The target is a cysteine rich repeat protein from the bacterium Thiohalophilus thiocyanatoxydans, or possibly one domain of it. Its binding site combines helical surfaces with neighboring loops and the end of the chain.

Target sequence: MLYLVLAGLSGPVFAEEQLSREQYVAQSHDDLLAPCRSEAFVSCLETTEAQCIQQVNRLVETCSEALPANLTAENFNDSAVGYAGCVFDGLQAAFDKSTEEIGQCENEAGMR

The binder is a nanobody of 112 residues, with three binding loops (CDR1 to CDR3) on a supporting framework.

Starting sequence: EVQLVESGGGLVQAGGSLRLSCVASGITGDFSFMAWYRQPPGNERDWVATIFPDTTFYADSVKGRFTVSRDNAKNTLYLQMNSLEPEDTATYYCWDILRQIWGQGTLVTVSS

Predicted structure:
Amino acid sequence: MLYLVLAGLSGPVFAEEQLSREQYVAQSHDDLLAPCRSEAFVSCLETTEAQCIQQVNRLVETCSEALPANLTAENFNDSAVGYAGCVFDGLQAAFDKSTEEIGQCENEAGMR
Amino acid sequence: EVQLVESGGGLVQAGGSLRLSCVASGITGDFSFMAWYRQPPGNERDWVATIFPDTTFYADSVKGRFTVSRDNAKNTLYLQMNSLEPEDTATYYCWDILRQIWGQGTLVTVSS
Repeated sequence: MLYLVLAGLSGPVFAEEQLSREQYVAQSHDDLLAPCRSEAFVSCLETTEAQCIQQVNRLVETCSEALPANLTAENFNDSAVGYAGCVFDGLQAAFDKSTEEIGQCENEAGMR
Repeated sequence: EVQLVESGGGLVQAGGSLRLSCVASGITGDFSFMAWYRQPPGNERDWVATIFPDTTFYADSVKGRFTVSRDNAKNTLYLQMNSLEPEDTATYYCWDILRQIWGQGTLVTVSS
């Protein structure tokens, strides 16, 4: 009886997959920078590669503060989508583009 | 234009296996943050599995039966589905988390 209780306490939840906020930010960083290396995207935003990268790096720092300390099966979708959306909304604001204009820039760059 | 195309769906008997594929085209950059969703007939879309560069997550209902994997050289995401049950019947979609793009879906029917 007692060992069954201990076995239940050490059950399958101990192997739950997790990814720290820091790991997720690091792993996604190059993917978020990739549009800045597209001449089509940068020209559409009316900026330079260097300025685009500077803004993404600033936005990564700001937007990552809203991520949970660990991404789990329960929160990863909302967290990951919200973070990416925060970065691209920030680019829209930083370069003074409407929702329609930023969508056109993404389309021209092959992102959408 | 980025497009995601699922394939590999079909009719299978309970206890059987299928492997789904999701091929991405028109990509600028990597598609390292991908997920599988499914929509059972007459129901809303449910999360199935997610793959990050170094981490995978699974819904409880599919753990131990489904395996997500990626072939970066082919820009292809896979879902290996084993021990299929009638409740696995659904249209399966791949989802690019960072680009927020859905595929068109592939139907899986599991007969009892």

Both chains are numbered sequentially, without an antibody numbering scheme. All structures and binding effects here are computed, and only experiments could confirm them.

At the outset, the binder's Phe33, Phe52 and Phe57 cover a stretch of target that includes Leu19, Tyr24 and Phe76, while CDR1 and CDR3 reach toward Asp31 and the target's C-terminal tail. Each mutant carries two substitutions in the binder and is compared with the parent sequence, meaning the best design up to that point.

## Mutant 1: positions 26 and 30

Together, p.Gly26Ser and p.Asp30Lys are predicted to be harmless but no real help, so the parent stays. In CDR1, Ser26 grazes target Gly110 just as glycine does. Lys30 removes a negative charge from beside target Asp31, and binder Ser32 gains a hydrogen bond to that aspartate. The contacts do not explain why this apparent relief brings no gain.

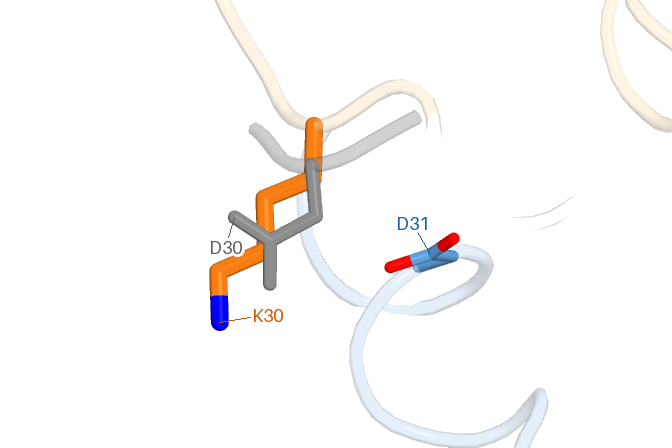
The p.Asp30Lys substitution near target Asp31, with the old side chain gray, the new one orange and the target blue. Throughout, dashed lines are the polar contacts of just the one model drawn; the description keeps to bonds found in a majority of the models.

## Mutant 2: positions 29 and 55

The mutant with p.Gly29Val and p.Thr55Ser ranks worse and has no reliable docked structure. In the parent, Gly29 of CDR1 brushes target Ala34, and Thr55 of CDR2 lies lightly against target Glu17 to Leu19. Valine may restrict the loop, or serine may lose a useful methyl group.

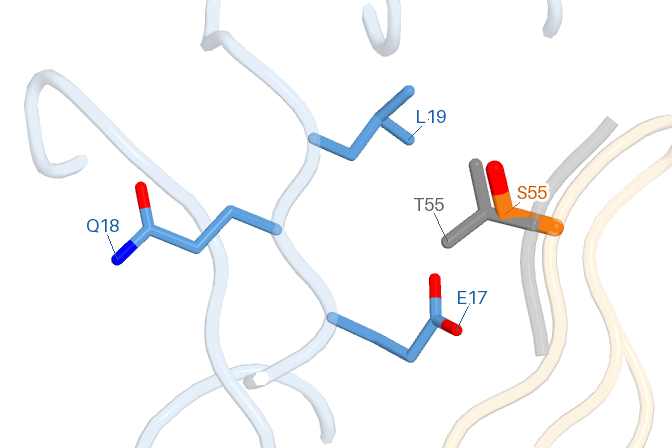
The p.Thr55Ser substitution, laid onto the parent's pose, beside target Glu17, Gln18 and Leu19.

## Mutant 3: positions 30 and 57

With p.Asp30Arg and p.Phe57Val, predicted affinity falls and the binder's placement becomes uncertain. Arginine should suit the neighborhood of target Asp31, so suspicion rests on CDR2. There Phe57 spans target Glu17, Gln18, Thr72, Ala73 and Phe76, a surface that valine is probably too small to cover.

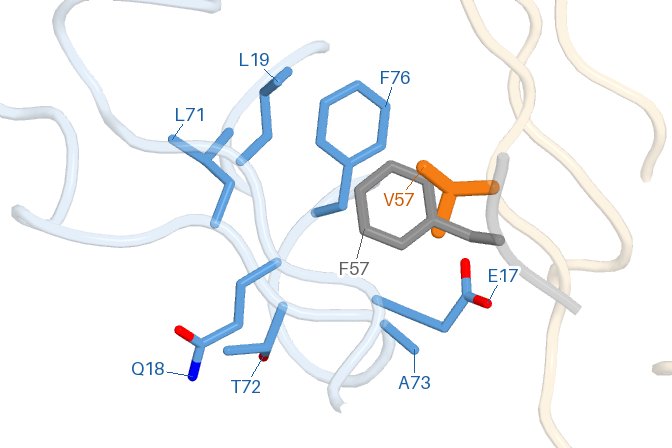
The p.Phe57Val substitution among target Glu17, Gln18, Thr72, Ala73 and Phe76.

## Mutant 4: positions 32 and 97

Combining p.Ser32Ile with p.Ile97Leu gives a mutant that scores below the parent, without a dependable pose. Ser32 of CDR1 sits at the edge of target Asp31, where a hydrophobic replacement could be unwelcome. Leucine reshapes a CDR3 side chain that rests on target Ala80. The two effects cannot be separated here.

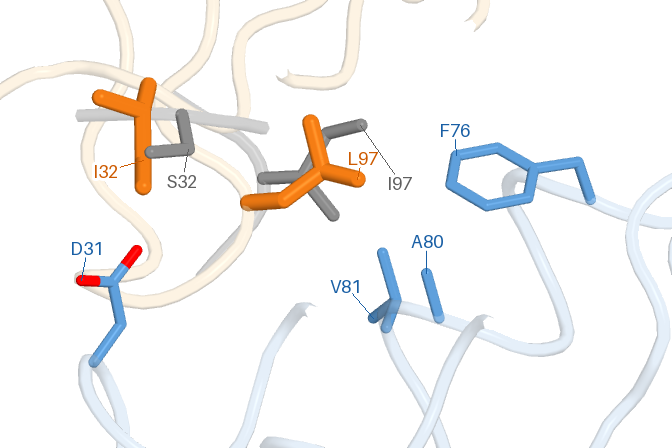
The p.Ile97Leu and p.Ser32Ile substitutions with target Asp31, Phe76, Ala80 and Val81.

## Mutant 5: positions 58 and 98

The pair p.Tyr58Phe and p.Leu98Lys is predicted to be very harmful, and no convincing complex emerges. Tyr58 of CDR2 only skims target Ala73, whereas Leu98 of CDR3 lies against target Asp31. Lysine might seem a natural partner for that acid, but a charge can be costly where leucine fits snugly.

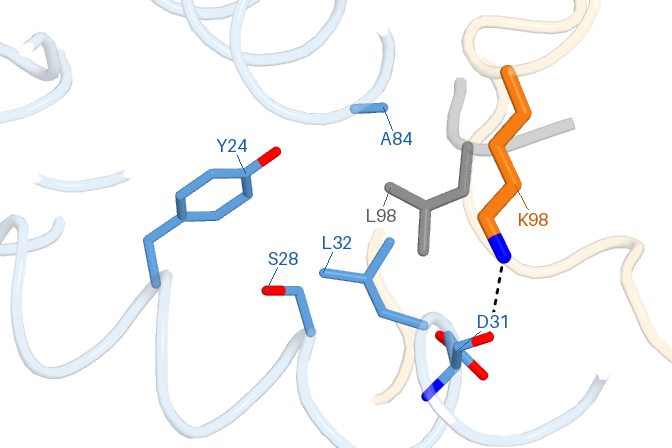
The p.Leu98Lys substitution near target Asp31, Leu32 and Ala84.

## Mutant 6: positions 33 and 55

Introducing p.Phe33Leu and p.Thr55Pro leaves predicted affinity about level, and the parent is retained. In CDR1, Leu33 keeps target Tyr24 but trades Gln27 and Ser28 for Phe76. Pro55 settles more closely against target Glu17 and Leu19. Binder Phe52 picks up target Gln27 while Phe57 loses Gln18, so gains and losses may simply cancel.

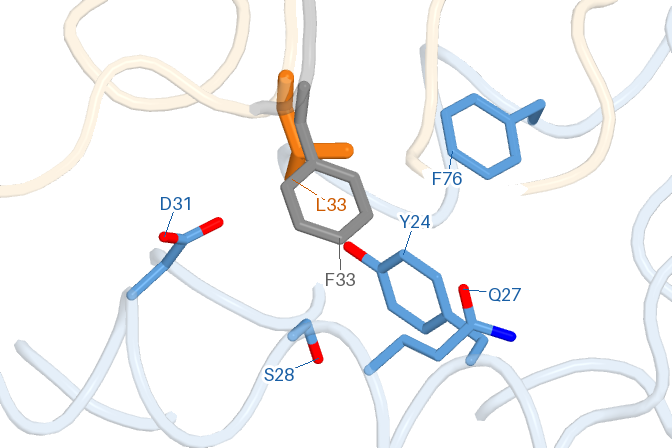
The p.Phe33Leu substitution with target Tyr24, Gln27, Ser28 and Phe76.

## Mutant 7: positions 30 and 53

The mutant carrying p.Asp30Lys and p.Pro53Gly is expected to be a much stronger binder, and it becomes the parent sequence. Lys30 again removes the like charge, though it only grazes target Asp30 and Asp31. In CDR2, Gly53 gives up proline's faint contact with target Gln27.

Nearby, binder Phe52 gains target Gln27 and Ser28, and Phe33 shifts from Gln27 to Asp31, while Ile97 loosens from Ala80. Since Lys30 brings no gain in mutant 1, a more flexible CDR2 may be what lets the rings settle, although neither substitution is tested alone.

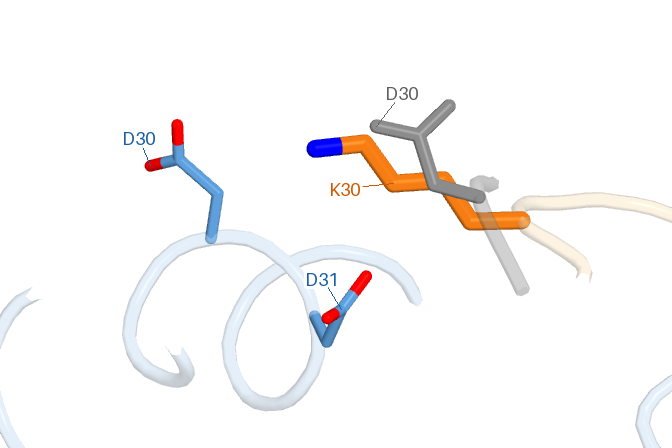
The p.Asp30Lys substitution beside target Asp30 and Asp31.

## Mutant 8: positions 54 and 57

Against the new parent, p.Asp54Tyr with p.Phe57Gln ranks far worse, and the binding mode is unresolved. Tyrosine adds bulk where Asp54 scarcely reaches target Glu17. Glutamine replaces the ring lying across target Ala73 and Phe76 with a flexible polar chain, plausibly a poor match for those nonpolar groups.

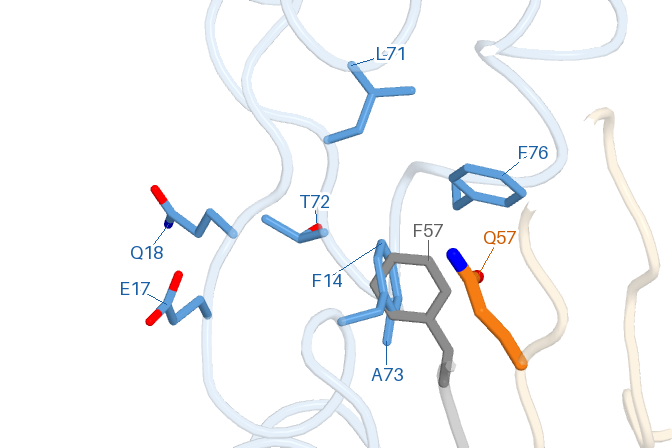
The p.Phe57Gln substitution near target Glu17, Thr72, Ala73 and Phe76.

## Mutant 9: positions 28 and 55

Predicted affinity falls sharply with p.Thr28Tyr and p.Thr55Asp, and the model finds no settled pose. Thr28 of CDR1 hydrogen-bonds to the backbone of target Ala109 and touches Gly110, a geometry the longer tyrosine is unlikely to reproduce. Thr55 now rests against target Glu17 and Leu19, where aspartate could face repulsion.

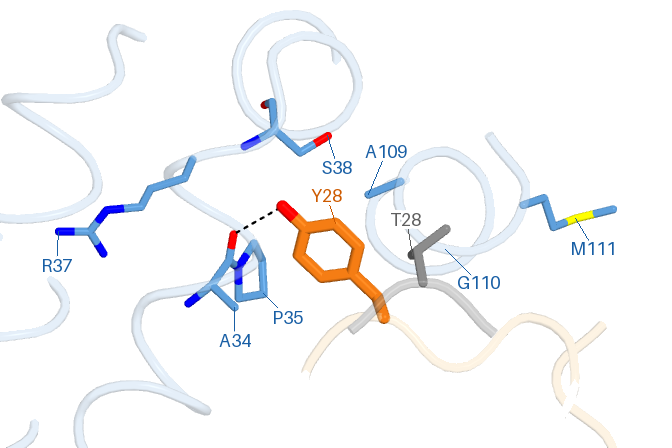
The p.Thr28Tyr substitution near target Ala109, Gly110 and Met111.

## Mutant 10: positions 30 and 57

With p.Lys30Leu and p.Phe57Ile, the mutant scores far below the parent and cannot be placed with confidence. Leu30 removes the positive charge near target Asp30 and Asp31. Ile57 remains hydrophobic but lacks a flat ring, which suggests that hydrophobicity alone may not satisfy the surface around target Phe76.

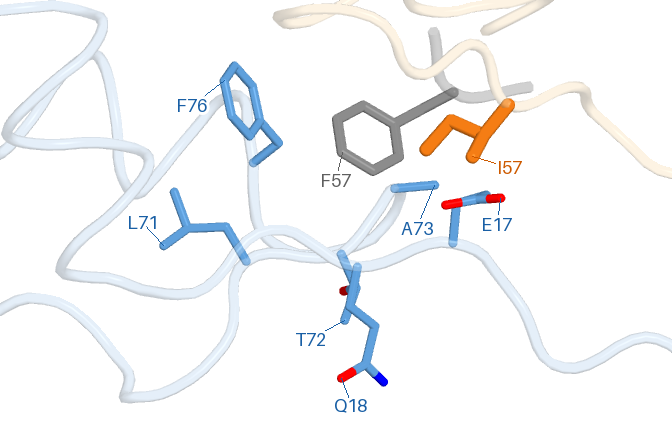
The p.Phe57Ile substitution among target Glu17, Thr72, Ala73 and Phe76.

## Mutant 11: positions 98 and 101

Two CDR3 substitutions, p.Leu98Arg and p.Ile101Lys, yield what is expected to be a much weaker binder. Arg98 exchanges leucine's close fit against target Asp31 for glancing contacts with Asp31, Ala34, Pro35 and Met111, forming no salt bridge. Lys101 presses closer than isoleucine to target Arg112, bringing positive groups together. Binder Phe33 also loses target Ser28 and Asp31, and Thr56 loses a backbone hydrogen bond to Glu17.

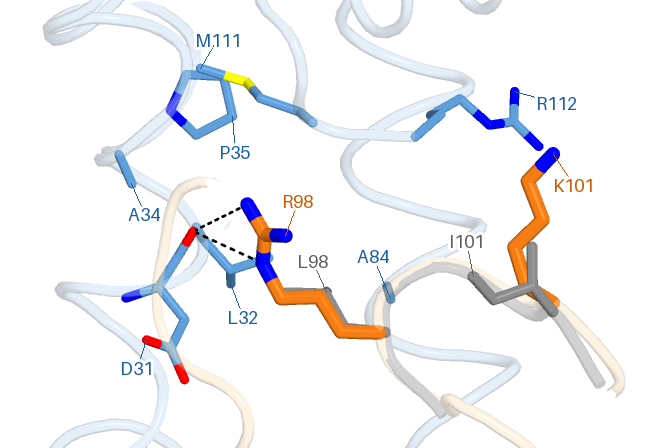
The p.Leu98Arg and p.Ile101Lys substitutions with target Asp31, Ala34, Pro35, Met111 and Arg112.

## Mutant 12: positions 52 and 57

The aromatic exchanges p.Phe52Trp and p.Phe57Tyr rank far worse, leaving no trustworthy pose. Phe52 normally nestles among target Leu19, Tyr24, Gln27, Ser28 and Phe76, where tryptophan may be too large. Tyrosine adds a hydroxyl that may find neither room nor a partner near target Thr72 and Ala73.

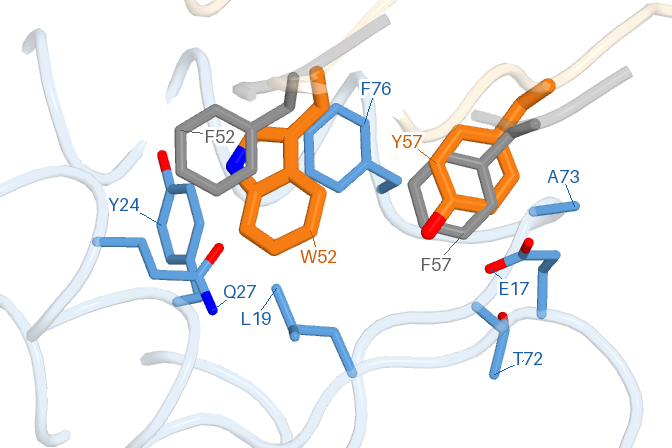
The p.Phe52Trp and p.Phe57Tyr substitutions with target Leu19, Tyr24, Thr72, Ala73 and Phe76.

## Mutant 13: positions 33 and 98

Pairing p.Phe33Tyr with p.Leu98Arg is predicted to be harmful. Tyr33 keeps target Asp31 but loses Tyr24 and Ser28, and Arg98 again only brushes Asp31. The hydrogen bonds from binder Thr28 to target Ala109 and from Thr56 to Glu17 disappear. All three mutants with a positive residue at 98 fare poorly, making arginine the likelier cause.

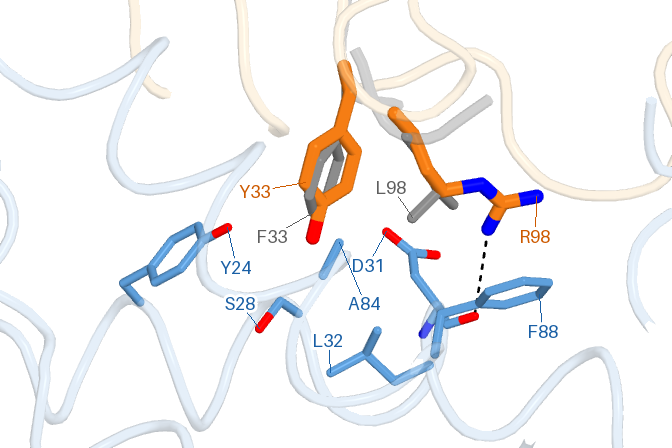
The p.Phe33Tyr and p.Leu98Arg substitutions near target Tyr24, Ser28 and Asp31.

## Mutant 14: positions 35 and 99

The mutant with p.Ala35Leu and p.Arg99Glu scores far below the parent. In CDR3, Arg99 lies against target Met111 and makes a backbone hydrogen bond with Arg112, whereas Glu99 merely grazes Arg112 despite its opposite charge. Leu35 of CDR1 fits more closely against target Asn77, and binder Ile97 gains Ala80 and Val81. These additions apparently cannot offset the losses, which also include Thr28's bond to target Ala109 and Phe33's contact with Asp31.

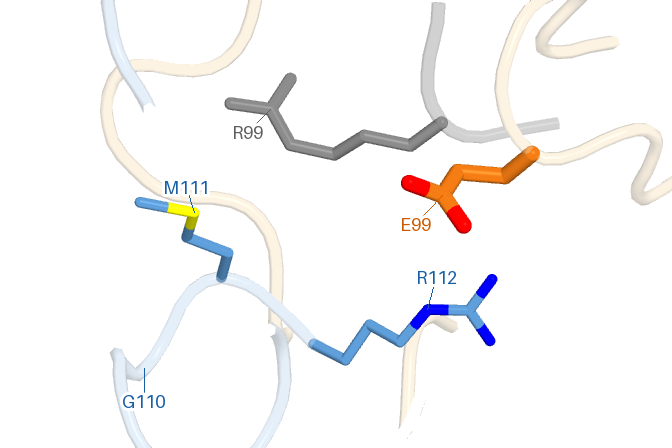
The p.Arg99Glu substitution beside target Gly110, Met111 and Arg112.

## Mutant 15: positions 58 and 99

When p.Tyr58Trp accompanies p.Arg99Gln, predicted affinity falls steeply and the docking is unreliable. Tryptophan enlarges a residue with little contact beyond a touch of target Ala73. Glutamine is shorter than arginine and may cover target Met111 less well, consistent with the previous mutant.

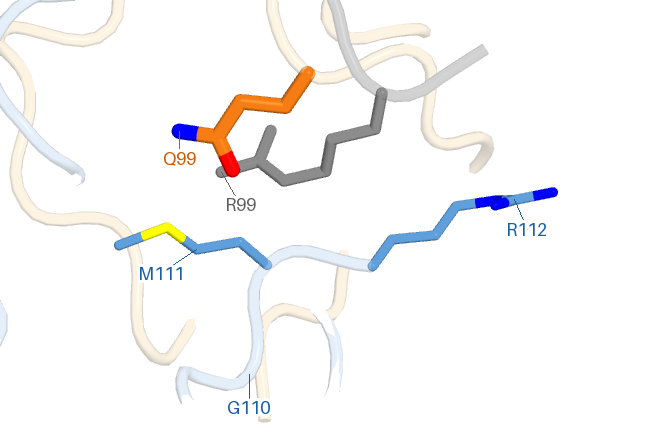
The p.Arg99Gln substitution beside target Gly110, Met111 and Arg112.

## Mutant 16: positions 33 and 53

Together, p.Phe33Tyr and p.Gly53His are predicted to be very helpful, and both enter the parent sequence. Tyr33 keeps target Tyr24 and Asp31, gives up Ser28, and adds a hydrogen bond to Asp31. Where glycine has no steady contact, His53 hydrogen-bonds to both Asp31 and the backbone of target Gln27.

Two neutral donors now engage one carboxylate, which probably outweighs the loss of binder Thr56's bond to target Glu17. The contrast with mutant 13 shows how much the result of a substitution can depend on its companion.

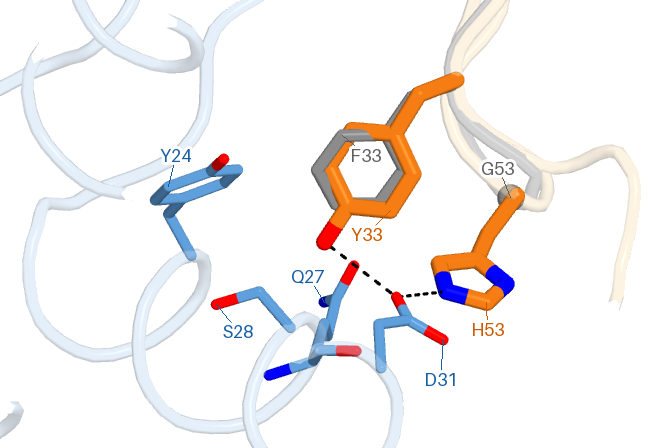
The p.Phe33Tyr and p.Gly53His substitutions with target Tyr24, Gln27, Ser28 and Asp31.

## Mutant 17: positions 52 and 57

Made on this parent, p.Phe52Leu with p.Phe57Tyr is expected to give a far weaker binder, with no well-defined pose. Leucine probably underfills the space between target Leu19, Tyr24 and Phe76. However, Tyr57 also appears in mutant 12, so its hydroxyl could account for both results.

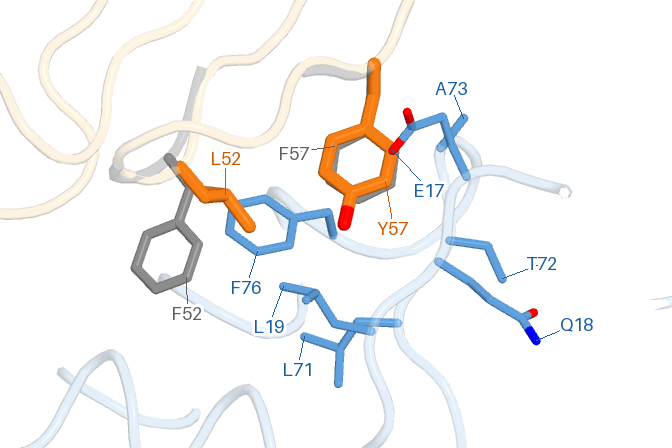
The p.Phe57Tyr and p.Phe52Leu substitutions, laid onto the parent's pose, with target Leu19, Tyr24, Ala73 and Phe76.

## Mutant 18: positions 27 and 97

The mutant with p.Ile27Thr and p.Ile97Leu ranks better and becomes the parent sequence. In CDR1, Thr27 turns a faint contact with target Gly110 into a hydrogen bond to its backbone. Leu97 sits firmly against target Phe76 and Asn77, which isoleucine only skims. Either change could contribute. Leucine's presence here suggests that the trouble in mutant 4 comes from Ile32 or from the different parent.

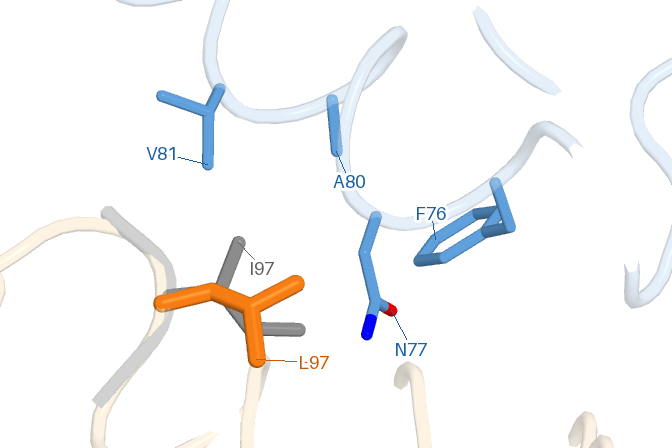
The p.Ile97Leu substitution with target Phe76, Asn77, Ala80 and Val81.

## Mutant 19: positions 27 and 33

With p.Thr27Ile and p.Tyr33Arg, predicted affinity falls, and the parent is kept. Restoring Ile27 removes the hydrogen bond to target Gly110. Arg33 forms a salt bridge with target Asp31 but gives up tyrosine's packing against Tyr24 and Ala80. Binder Thr28 and Ser32 gain hydrogen bonds to target Ala109 and Asp31, and Trp95 gains Val81, yet these seem insufficient compensation.

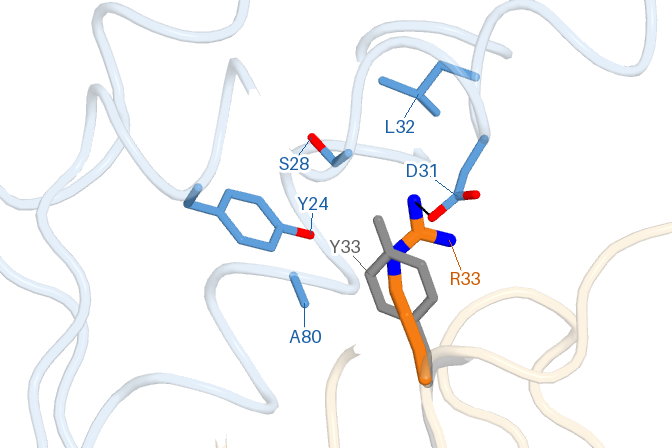
The p.Tyr33Arg substitution near target Tyr24, Asp31 and Ala80.

## The resulting design

The best design is mutant 18, which ranks far better than the start and has a confidently predicted interface. It carries p.Ile27Thr, p.Asp30Lys, p.Phe33Tyr, p.Pro53His (by way of glycine) and p.Ile97Leu.

Final sequence: EVQLVESGGGLVQAGGSLRLSCVASGTTGKFSYMAWYRQPPGNERDWVATIFHDTTFYADSVKGRFTVSRDNAKNTLYLQMNSLEPEDTATYYCWDLLRQIWGQGTLVTVSS

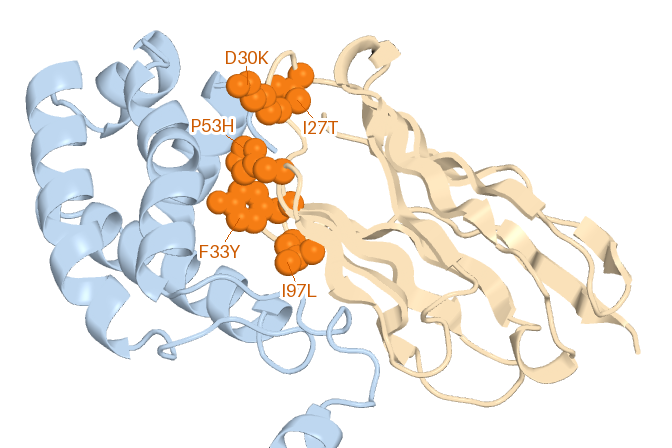
The whole final complex, with the target pale blue, the binder pale orange and side chains that differ from the start as orange spheres.

## What the target asks of a binder

Because substitutions come in pairs, preferences at single positions are inferences. The predictions favor a hydrophobic core, with binder Phe52 against target Leu19, Tyr24 and Phe76, Phe57 across Thr72, Ala73 and Phe76, and Leu97 beside Phe76 and Asn77. Framework Tyr37 and Trp47, which are never varied, contact target Asn77 and Ala73.

Around target Asp31, the predictions favor neutral hydrogen-bond donors, Tyr33 and His53, with Leu98 retained and lysine rather than aspartate at the peripheral position 30. Along the target's tail, they favor small polar threonines at binder positions 27 and 28, and arginine at 99 beside Met111.

The changes to avoid, on these predictions, are replacing either CDR2 phenylalanine, even with another aromatic residue, giving up Arg99, and placing a positive charge at 33 or 98 merely because target Asp31 is close. Side chains that fit the surface while making hydrogen bonds appear to serve this target better than opposite charge alone.